Talking through an antibody Fv against a helix-turn-helix transcriptional regulator

Our target is a helix-turn-helix transcriptional regulator from Eubacteriales, possibly one domain of a longer protein.

Target sequence: MKSIKILRMERNLKQTDLAEKLGISQGAVSYWESDGAFPPSRFLPKLASIFGCTIDELFEGESLHETGA

Starting design, VH then VL: VH: QVQLVQSGAEVKKPGASVKVSCKASGYTVTNYAMNWVRQAPGQGLEWMGLIVFNDGYTNYAQKLQGRVTMTTDTSTSTAYMELRSLRSDDTAVYYCARRGRGFTFYYWGQGTLVTVSS VL: DIQMTQSPSSLSASVGDRVTITCKASQNNPLAMGWYQQKPGKAPKRLIYSATTLDSGVPSRFSGSGSGTEFTLTISNLQPEDFATYYCQQLGPGQYTFGQGTKLEIK

The two are predicted to dock like this:
Amino acid sequence: MKSIKILRMERNLKQTDLAEKLGISQGAVSYWESDGAFPPSRFLPKLASIFGCTIDELFEGESLHETGA
Amino acid sequence: QVQLVQSGAEVKKPGASVKVSCKASGYTVTNYAMNWVRQAPGQGLEWMGLIVFNDGYTNYAQKLQGRVTMTTDTSTSTAYMELRSLRSDDTAVYYCARRGRGFTFYYWGQGTLVTVSS
Amino acid sequence: DIQMTQSPSSLSASVGDRVTITCKASQNNPLAMGWYQQKPGKAPKRLIYSATTLDSGVPSRFSGSGSGTEFTLTISNLQPEDFATYYCQQLGPGQYTFGQGTKLEIK
């Protein structure tokens, strides 16, 4: 899920910083940021809250092709 | 229909401060950051920083650290950018911008010309 | 520091030509790669996001490509309305960065 990397970097967070906020390992964050990987669904609301975005925005660029809005 | 409407042009003297507003409509502001980008006459685009409405998190361009303050008022859906200790090379058009798909800036305000002259 | 080096700084071309504008990131794996068109007195308009995806309503003669540290905007079958300045953008650690711009002049 590439959006996690983008949004983490926008907030100037290291993978270790995000892992600490989520109570998981850095390796799990690294895996979630890779192509075709997804976090468990229970983490999606917390990720959206940490980043200040919508859950829909987390799925940007996965298998949904929409307008540039 | 997302709209970003900025405050009017300003003329300032060196050493003064300027505060530009950006009123957002057509979306839930607490779901997004507001970015600020400036452009000096005849020059390129320079990212200044961002503020996130939901928690007030700010991230400023390193060049502007110490001179810039970004704030929000969620009740009015308005973001503010204040630049202090103005110099003549701060003369620019100041834009607010919101990301769209691809996390690049799809929505832009109309721009606010700030002229700094003695 | 994180920079986008855009080239050329200006170019002139004729209607119908194919032109290419290049941006190089100073770091590996730049993110949020985009291309903007700006006409005098107007805010920038996004053309391309995620390096290769055209915005709705952007003519198909515009295309984006590239990977790693090098990204290109190609305009095929150049039209008079394509006279503008073009900027690339990326996201690095904690900072958005624009290229210096390419002024495209139609002969």

Everything I show you, structures and outcomes alike, is computed by a model; none of it is measured at the bench.

Trial one is R101K, in the third CDR of VH, counting residues straight along each chain. Swapped into the template, which for now is the starting design, this replacement is not predicted to alter binding to the target. Arg101 packs against the target's Glu60. Lys101 keeps that contact, adds Glu66 and Gly68, forms a salt bridge with Glu66, and pairs backbone to backbone with Gly68. Elsewhere, VH Arg99 loses its packing on Glu57. Both side chains are positively charged, so either can plausibly sit among these acids. The template stays as it is.

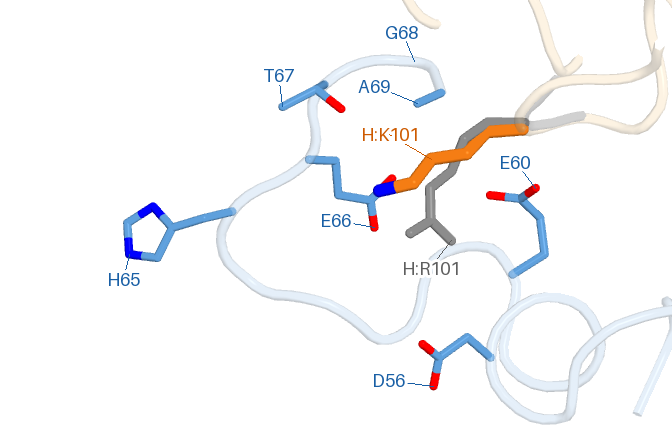
Close-up of VH R101K, with the old side chain gray, the new one orange and the target's residues, including Glu60, Glu66 and Gly68, in blue. Each close-up shows one of several predicted models, with close polar atoms joined by dashes; the discussion ignores those that don't recur across predictions.

Trial two moves to the light chain: L91N, in the third CDR of VL. Taken on its own, it appears to disfavor binding, by prediction. Leu91 packs against the target's Ile6, one greasy side chain on another, while Asn91 hardly reaches it. Other contacts go too: VH Arg99 and VH Phe103 both lose packing on Glu57, and VL Leu31 loses packing on Met9. With losses in several places, the contacts don't tell us which one matters. We keep Leu91.

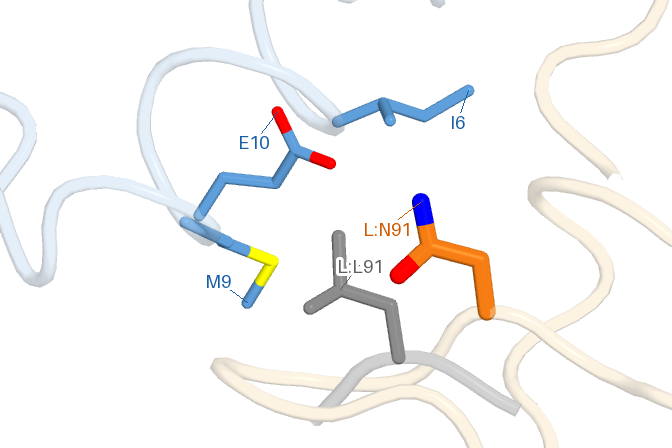
Close-up of VL L91N, with the target's Ile6, Met9 and Glu10 drawn.

Trial three is N54E, in the second CDR of VH. Once it is made, the modelled interaction with the target is undermined. Asn54 packs on the target's Gly52. Glu54 gives that up and hydrogen-bonds to Ser49 instead. VH Asn31 gains a backbone pairing with Cys53, and VL Leu31 loses its packing on Lys5. So new hydrogen bonds appear and the prediction still gets worse. What changes chemically is that a neutral amide becomes a longer, negatively charged side chain, and I infer that this spot doesn't welcome the charge. Asn54 stays.

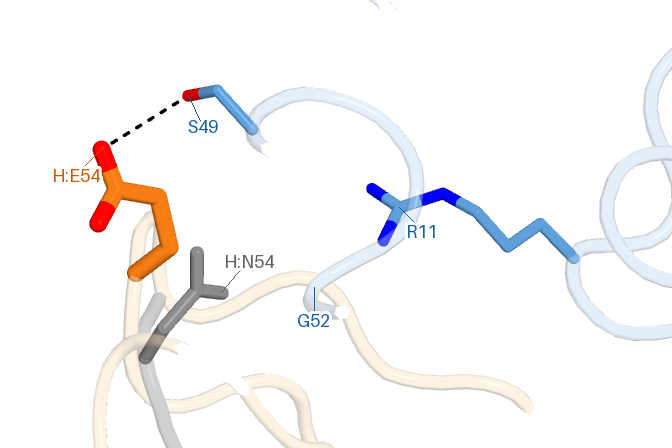
Close-up of VH N54E, with the target's Arg11, Ser49 and Gly52 drawn.

Trial four is P93M, in the third CDR of VL. When you put it into the binder, predicted affinity for the target rises. Now look at the contacts, because they don't obviously agree. Pro93 packs on the target's Met9, and Met93 makes only slight contact with it. VH Arg99 loses packing on Glu57, and VL Leu31 loses packing on Met9. The one gain is at a distance, where VH Tyr57 picks up a hydrogen bond to Asn12. That bond may contribute, but these contacts don't really explain the result. The replacement is carried forward, so the template now has Met93 in VL.

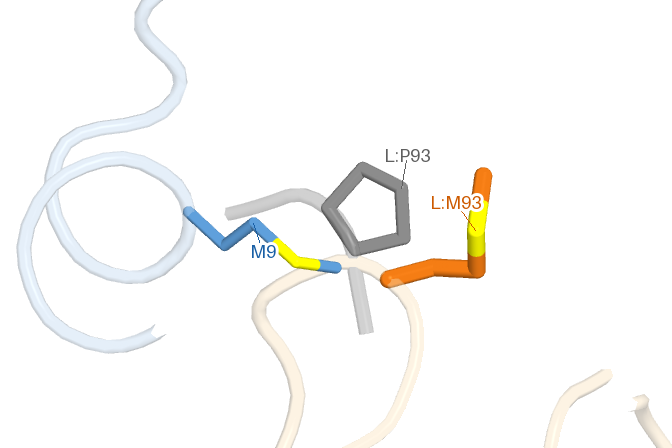
Close-up of VL P93M, with the target's Met9 drawn.

Trial five is Y57F, in the second CDR of VH, and the computed verdict is inconsequential. Tyr57 packs on the target's Arg11, and its side chain hydrogen-bonds to the Arg11 backbone and to Asn12. Phe57 has no hydroxyl, so both hydrogen bonds go, but its ring still packs on Arg11 and now on Glu10 as well. Further out, VH Arg101 loses a salt bridge with Glu60, VH Tyr107 loses packing on Ala69, and VL Arg46 loses a hydrogen bond to the Gly68 backbone. My inference is that the aromatic ring does most of the work here. Tyr57 remains in the template.

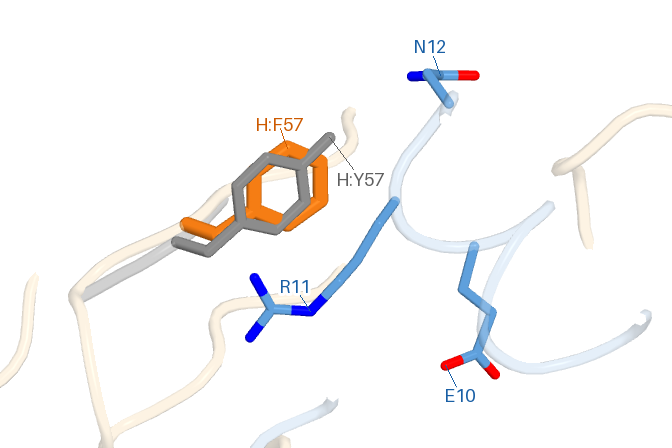
Close-up of VH Y57F, with the target's Glu10, Arg11 and Asn12 drawn.

Trial six brings back R101K in VH, this time alongside Met93. Swapped into the template, it is again not predicted to alter binding to the target. In this template Arg101 is busier: it packs on Glu60, makes salt bridges with Glu60 and Glu66, and pairs through its backbone with Ala69. Lys101 trades all that for packing on Thr67 and Gly68, near the end of the target chain. Next door, VH Gly102 gains a backbone pairing with Glu60. Since both salt bridges vanish at no predicted cost, I infer that they add little. Arg101 stays.

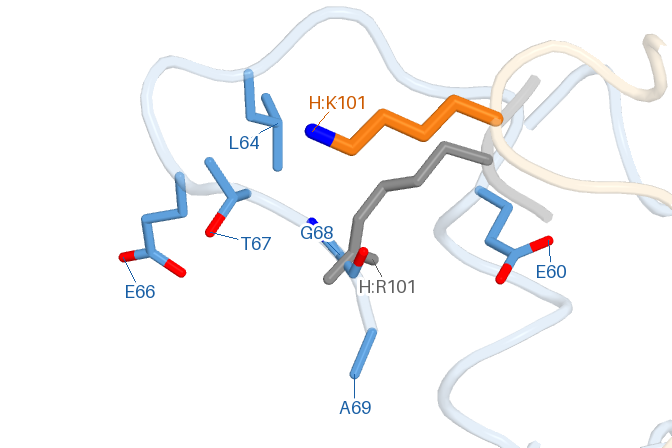
Close-up of VH R101K in the Met93 template, with the target's Glu60, Leu64, Glu66, Thr67, Gly68 and Ala69 drawn.

Trial seven is R101S, at the same VH position. Taken on its own, it appears to be binding-neutral in the model. Serine is short and uncharged, so the salt bridges with Glu60 and Glu66 cannot form. Ser101 packs on the target's Gly68 and pairs with it backbone to backbone, and VH Gly102 again gains its backbone pairing with Glu60. The inference is that a positive charge isn't required at this position. The template is unchanged.

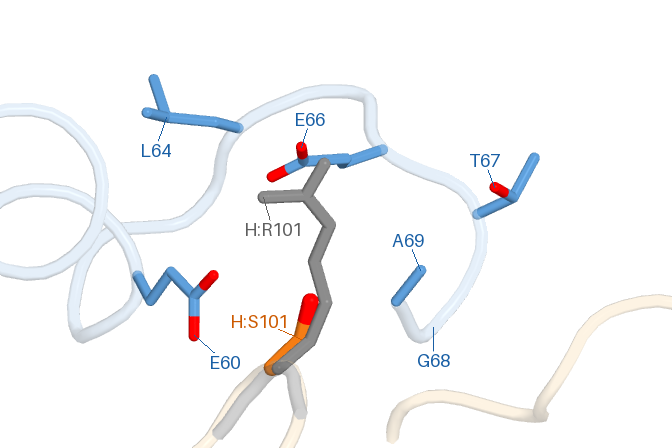
Close-up of VH R101S, with the target's Glu60, Leu64, Glu66, Thr67, Gly68 and Ala69 drawn.

Trial eight is Y32L, in the first CDR of VH. Once it is made, the predicted interaction with the target is badly undermined, a large drop. You might not expect that from Tyr32 itself, which only grazes the target's Gly52 and Glu57. Leu32 even packs on Cys53. But look around it: VH Asn31 loses Thr54, VH Asn54 loses Gly52, and VH Arg99 loses its salt bridge with Glu57. In exchange, VH Ala33 pairs through its backbone with Gly52, and the Arg99 side chain hydrogen-bonds to the Gly52 backbone. Losing that salt bridge between opposite charges is a likely part of the cost. Tyr32 stays.

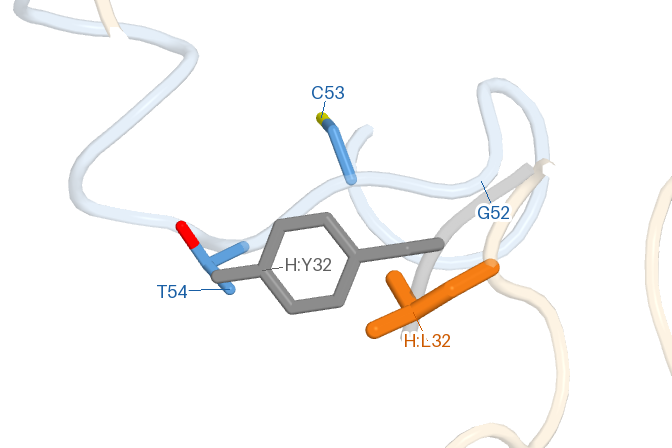
Close-up of VH Y32L, the old binder laid onto the new pose, with the target's Gly52, Cys53 and Thr54 drawn.

Trial nine returns to position 101 with R101T. When you put it into the binder, predicted affinity for the target holds. Thr101 packs on the target's Glu60 and Gly68, its side chain hydrogen-bonds to the Thr67 backbone, and its own backbone pairs with Gly68. Arg101's two salt bridges are gone. A small polar side chain seems to find enough to do here, which fits what we see with serine. Arg101 remains.

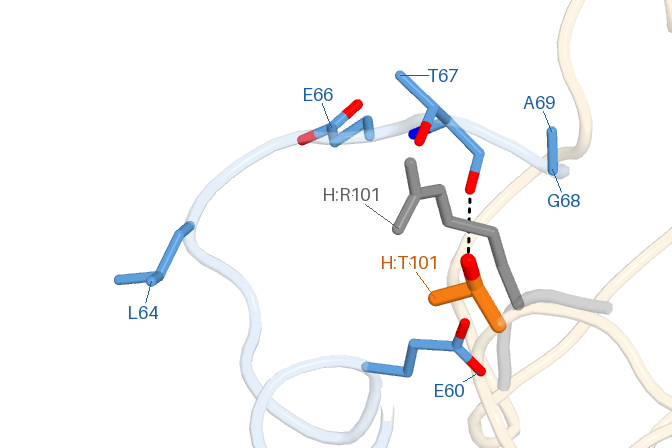
Close-up of VH R101T, with the target's Glu60, Leu64, Glu66, Thr67, Gly68 and Ala69 drawn.

Trial ten is two residues back in the same VH loop: R99V. The computed verdict is detrimental, and by a wide margin. Arg99 makes salt bridges with two target acids, Glu10 and Glu57. With Val99, the model can't settle on a trustworthy placement of the binder, so there are no new contacts to read. The simplest inference is about charge: valine has none to offer those two glutamates. Arg99 is kept.

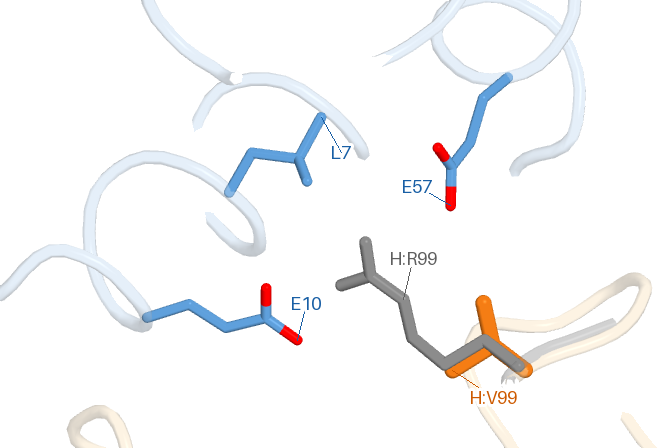
Close-up of VH R99V, the variant laid onto the earlier design's pose, with the target's Leu7, Glu10 and Glu57 drawn.

Trial eleven is N54D, back in the second CDR of VH. Swapped into the template, it strongly impairs predicted binding to the target. Asn54 packs on the target's Gly52. For Asp54 the model again offers no arrangement worth trusting, so we can't say what the new side chain touches. Asparagine and aspartate are nearly the same size, though, and the main difference is the negative charge. That fits the result with glutamate here. Asn54 stays.

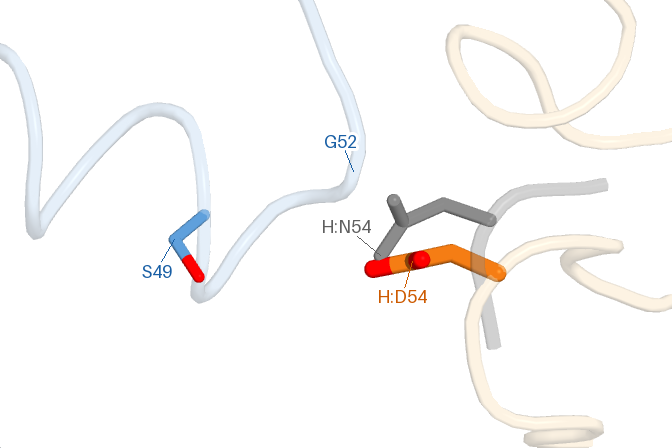
Close-up of VH N54D, with the target's Ser49 and Gly52 drawn.

Trial twelve is V52E, also in the second CDR of VH. Taken on its own, it appears to favor binding, by prediction. Val52 of the binder packs on the target's Gly52. Glu52 packs on Arg11 instead, and VH Asn54 gains a hydrogen bond to Arg11. There is an awkward side to this, because Glu52 also lies close to the target's Glu10, and like charges repel. I infer that the longer side chain's cover over Arg11 outweighs that. The replacement is carried forward, and the template now has Glu52 in VH and Met93 in VL.

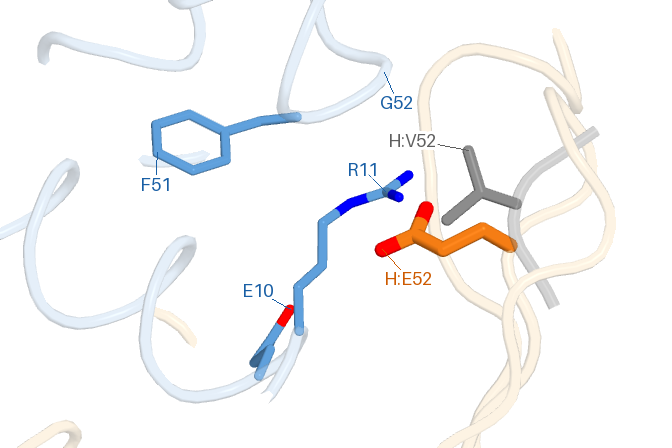
Close-up of VH V52E, with the target's Glu10, Arg11, Phe51 and Gly52 drawn.

Trial thirteen is T30H, in the first CDR of VH. Once it is made, the modelled interaction with the target is preserved as in the template. Thr30 only brushes the target's Gly52, and His30 does no more. A larger, aromatic side chain makes no difference, presumably because this position sits at the margin of the contact. Thr30 stays.

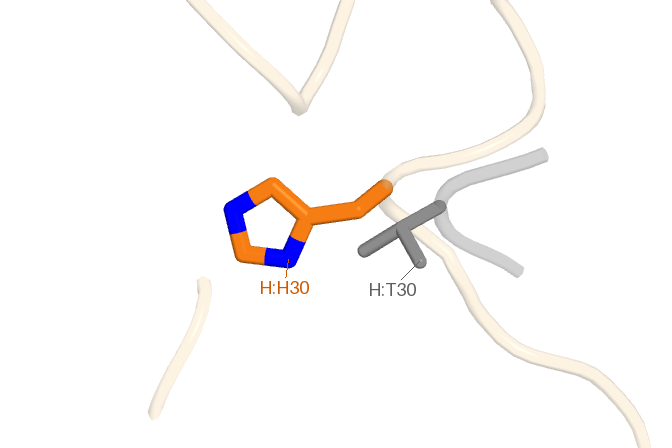
Close-up of VH T30H, where no target residue is close enough to be drawn.

Trial fourteen is L50V, in the second CDR of VH. When you put it into the binder, predicted affinity for the target falls, and falls a long way. Leu50 packs on the target's Glu10, and the shorter Val50 scarcely meets it. Meanwhile VH Glu52 gains a salt bridge with Arg11, VH Asn54 hydrogen-bonds to the Ser49 backbone, and VH Arg101 packs on Glu66. Those gains evidently don't make up the loss, and I infer that leucine's extra length matters. Leu50 stays.

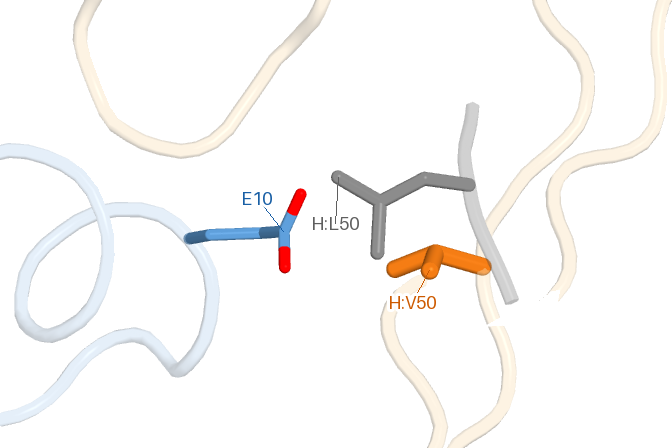
Close-up of VH L50V, with the target's Glu10 drawn.

Trial fifteen is E52F, at a VH position we have just seen change. The computed verdict is beneficial. Glu52 packs on the target's Arg11 but has its charge near Glu10. Phe52 still packs on Arg11 and carries no charge, so the likely gain is contact without repulsion. This one is carried forward: the template now has Phe52 in VH and Met93 in VL.

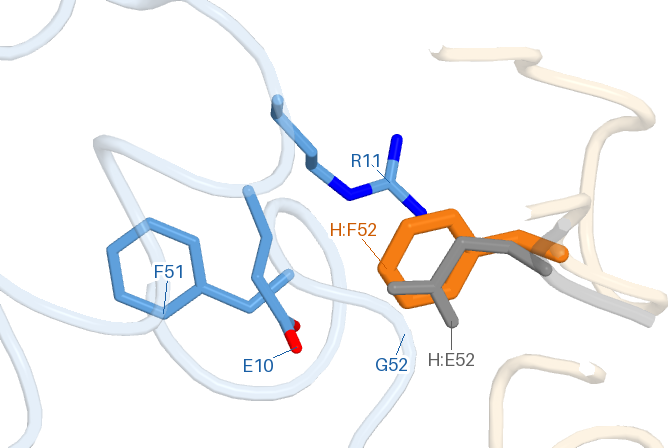
Close-up of VH E52F, with the target's Glu10, Arg11, Phe51 and Gly52 drawn.

Trial sixteen is F52L, same position. Swapped into the template, it impairs predicted binding to the target. Phe52 and Leu52 both pack on Arg11, so the list of contacts doesn't separate them. Both are uncharged and greasy. What leucine lacks is the broad aromatic ring, and I infer that the ring covers Arg11 better. Phe52 stays.

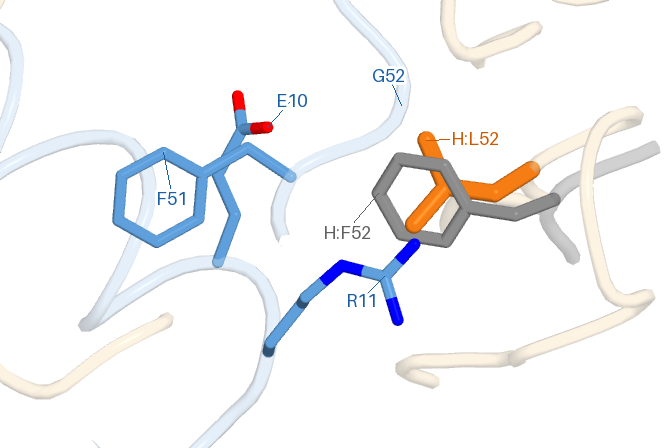
Close-up of VH F52L, with the target's Glu10, Arg11, Phe51 and Gly52 drawn.

Trial seventeen is L91D, in the third CDR of VL. Taken on its own, it appears to be binding-neutral, again by prediction. Leu91 packs on the target's Ile6, and Asp91 has no lasting contact with the target at all. VL Met93 does gain packing on Met9, which may compensate. Asparagine at this position fares worse, but in the starting design, with Pro93 and Val52, so the two results aren't a clean comparison. The template keeps Leu91.

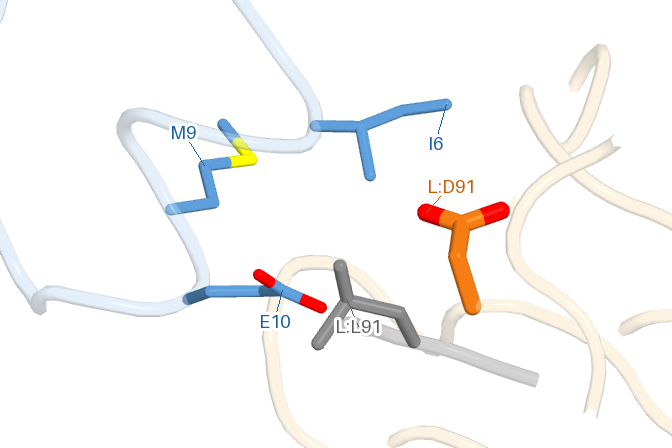
Close-up of VL L91D, with the target's Ile6, Met9 and Glu10 drawn.

That leaves the template from trial fifteen as the overall best. It differs from the start by V52F in VH and P93M in VL, and it is predicted to be far better than the start.

Best design, VH then VL: VH: QVQLVQSGAEVKKPGASVKVSCKASGYTVTNYAMNWVRQAPGQGLEWMGLIFFNDGYTNYAQKLQGRVTMTTDTSTSTAYMELRSLRSDDTAVYYCARRGRGFTFYYWGQGTLVTVSS VL: DIQMTQSPSSLSASVGDRVTITCKASQNNPLAMGWYQQKPGKAPKRLIYSATTLDSGVPSRFSGSGSGTEFTLTISNLQPEDFATYYCQQLGMGQYTFGQGTKLEIK

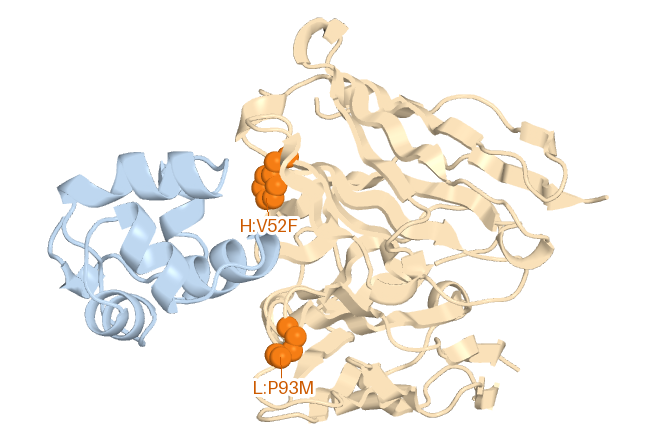
The whole final complex, target pale blue and binder pale orange, with the side chains that differ from the start as orange spheres.

So what does this target want from a binder? The predictions favor a heavy chain built around Glu10, Arg11 and Glu57. At VH 99 they favor a positive charge, since Arg99 faces two acids and valine there is very costly. At VH 50 they favor leucine, long enough to pack on Glu10, over valine. At VH 52 they favor a broad aromatic side chain over Arg11: phenylalanine beats both glutamate and leucine, and glutamate beats valine.

At VH 54, keep the neutral asparagine and avoid acids, as both aspartate and glutamate do worse. At VH 57 an aromatic ring on Arg11 seems to be enough, with or without the hydroxyl. At VH 32, keep tyrosine rather than leucine, though its own contacts are slight and the reason is less certain.

Other positions are forgiving. VH 101 takes arginine, lysine, serine or threonine with little predicted change, and VH 30 takes threonine or histidine.

The light chain calls for more caution. Methionine is favored over proline at VL 93, without a clear explanation from the contacts. At VL 91 leucine is the safe choice, packing on Ile6, but the mixed results with asparagine and aspartate mean we can't call it essential.

Several partners in the final interface are never varied: VH Asp55, in a salt bridge with Arg11; VH Asn59, hydrogen-bonded to Asn12 and the Glu10 backbone; VH Phe103, packed among Ser3, Ile6, Leu7, Glu57 and Glu60; VL Leu31, on Lys5, Ile6 and Met9; and VL Tyr96, on Glu10. They look sensible to keep, but no trial tests them. The broad advice the predictions favor is to answer the target's acids with a well-placed positive charge, cover Arg11 with an aromatic ring, and keep new negative charge away from VH 54.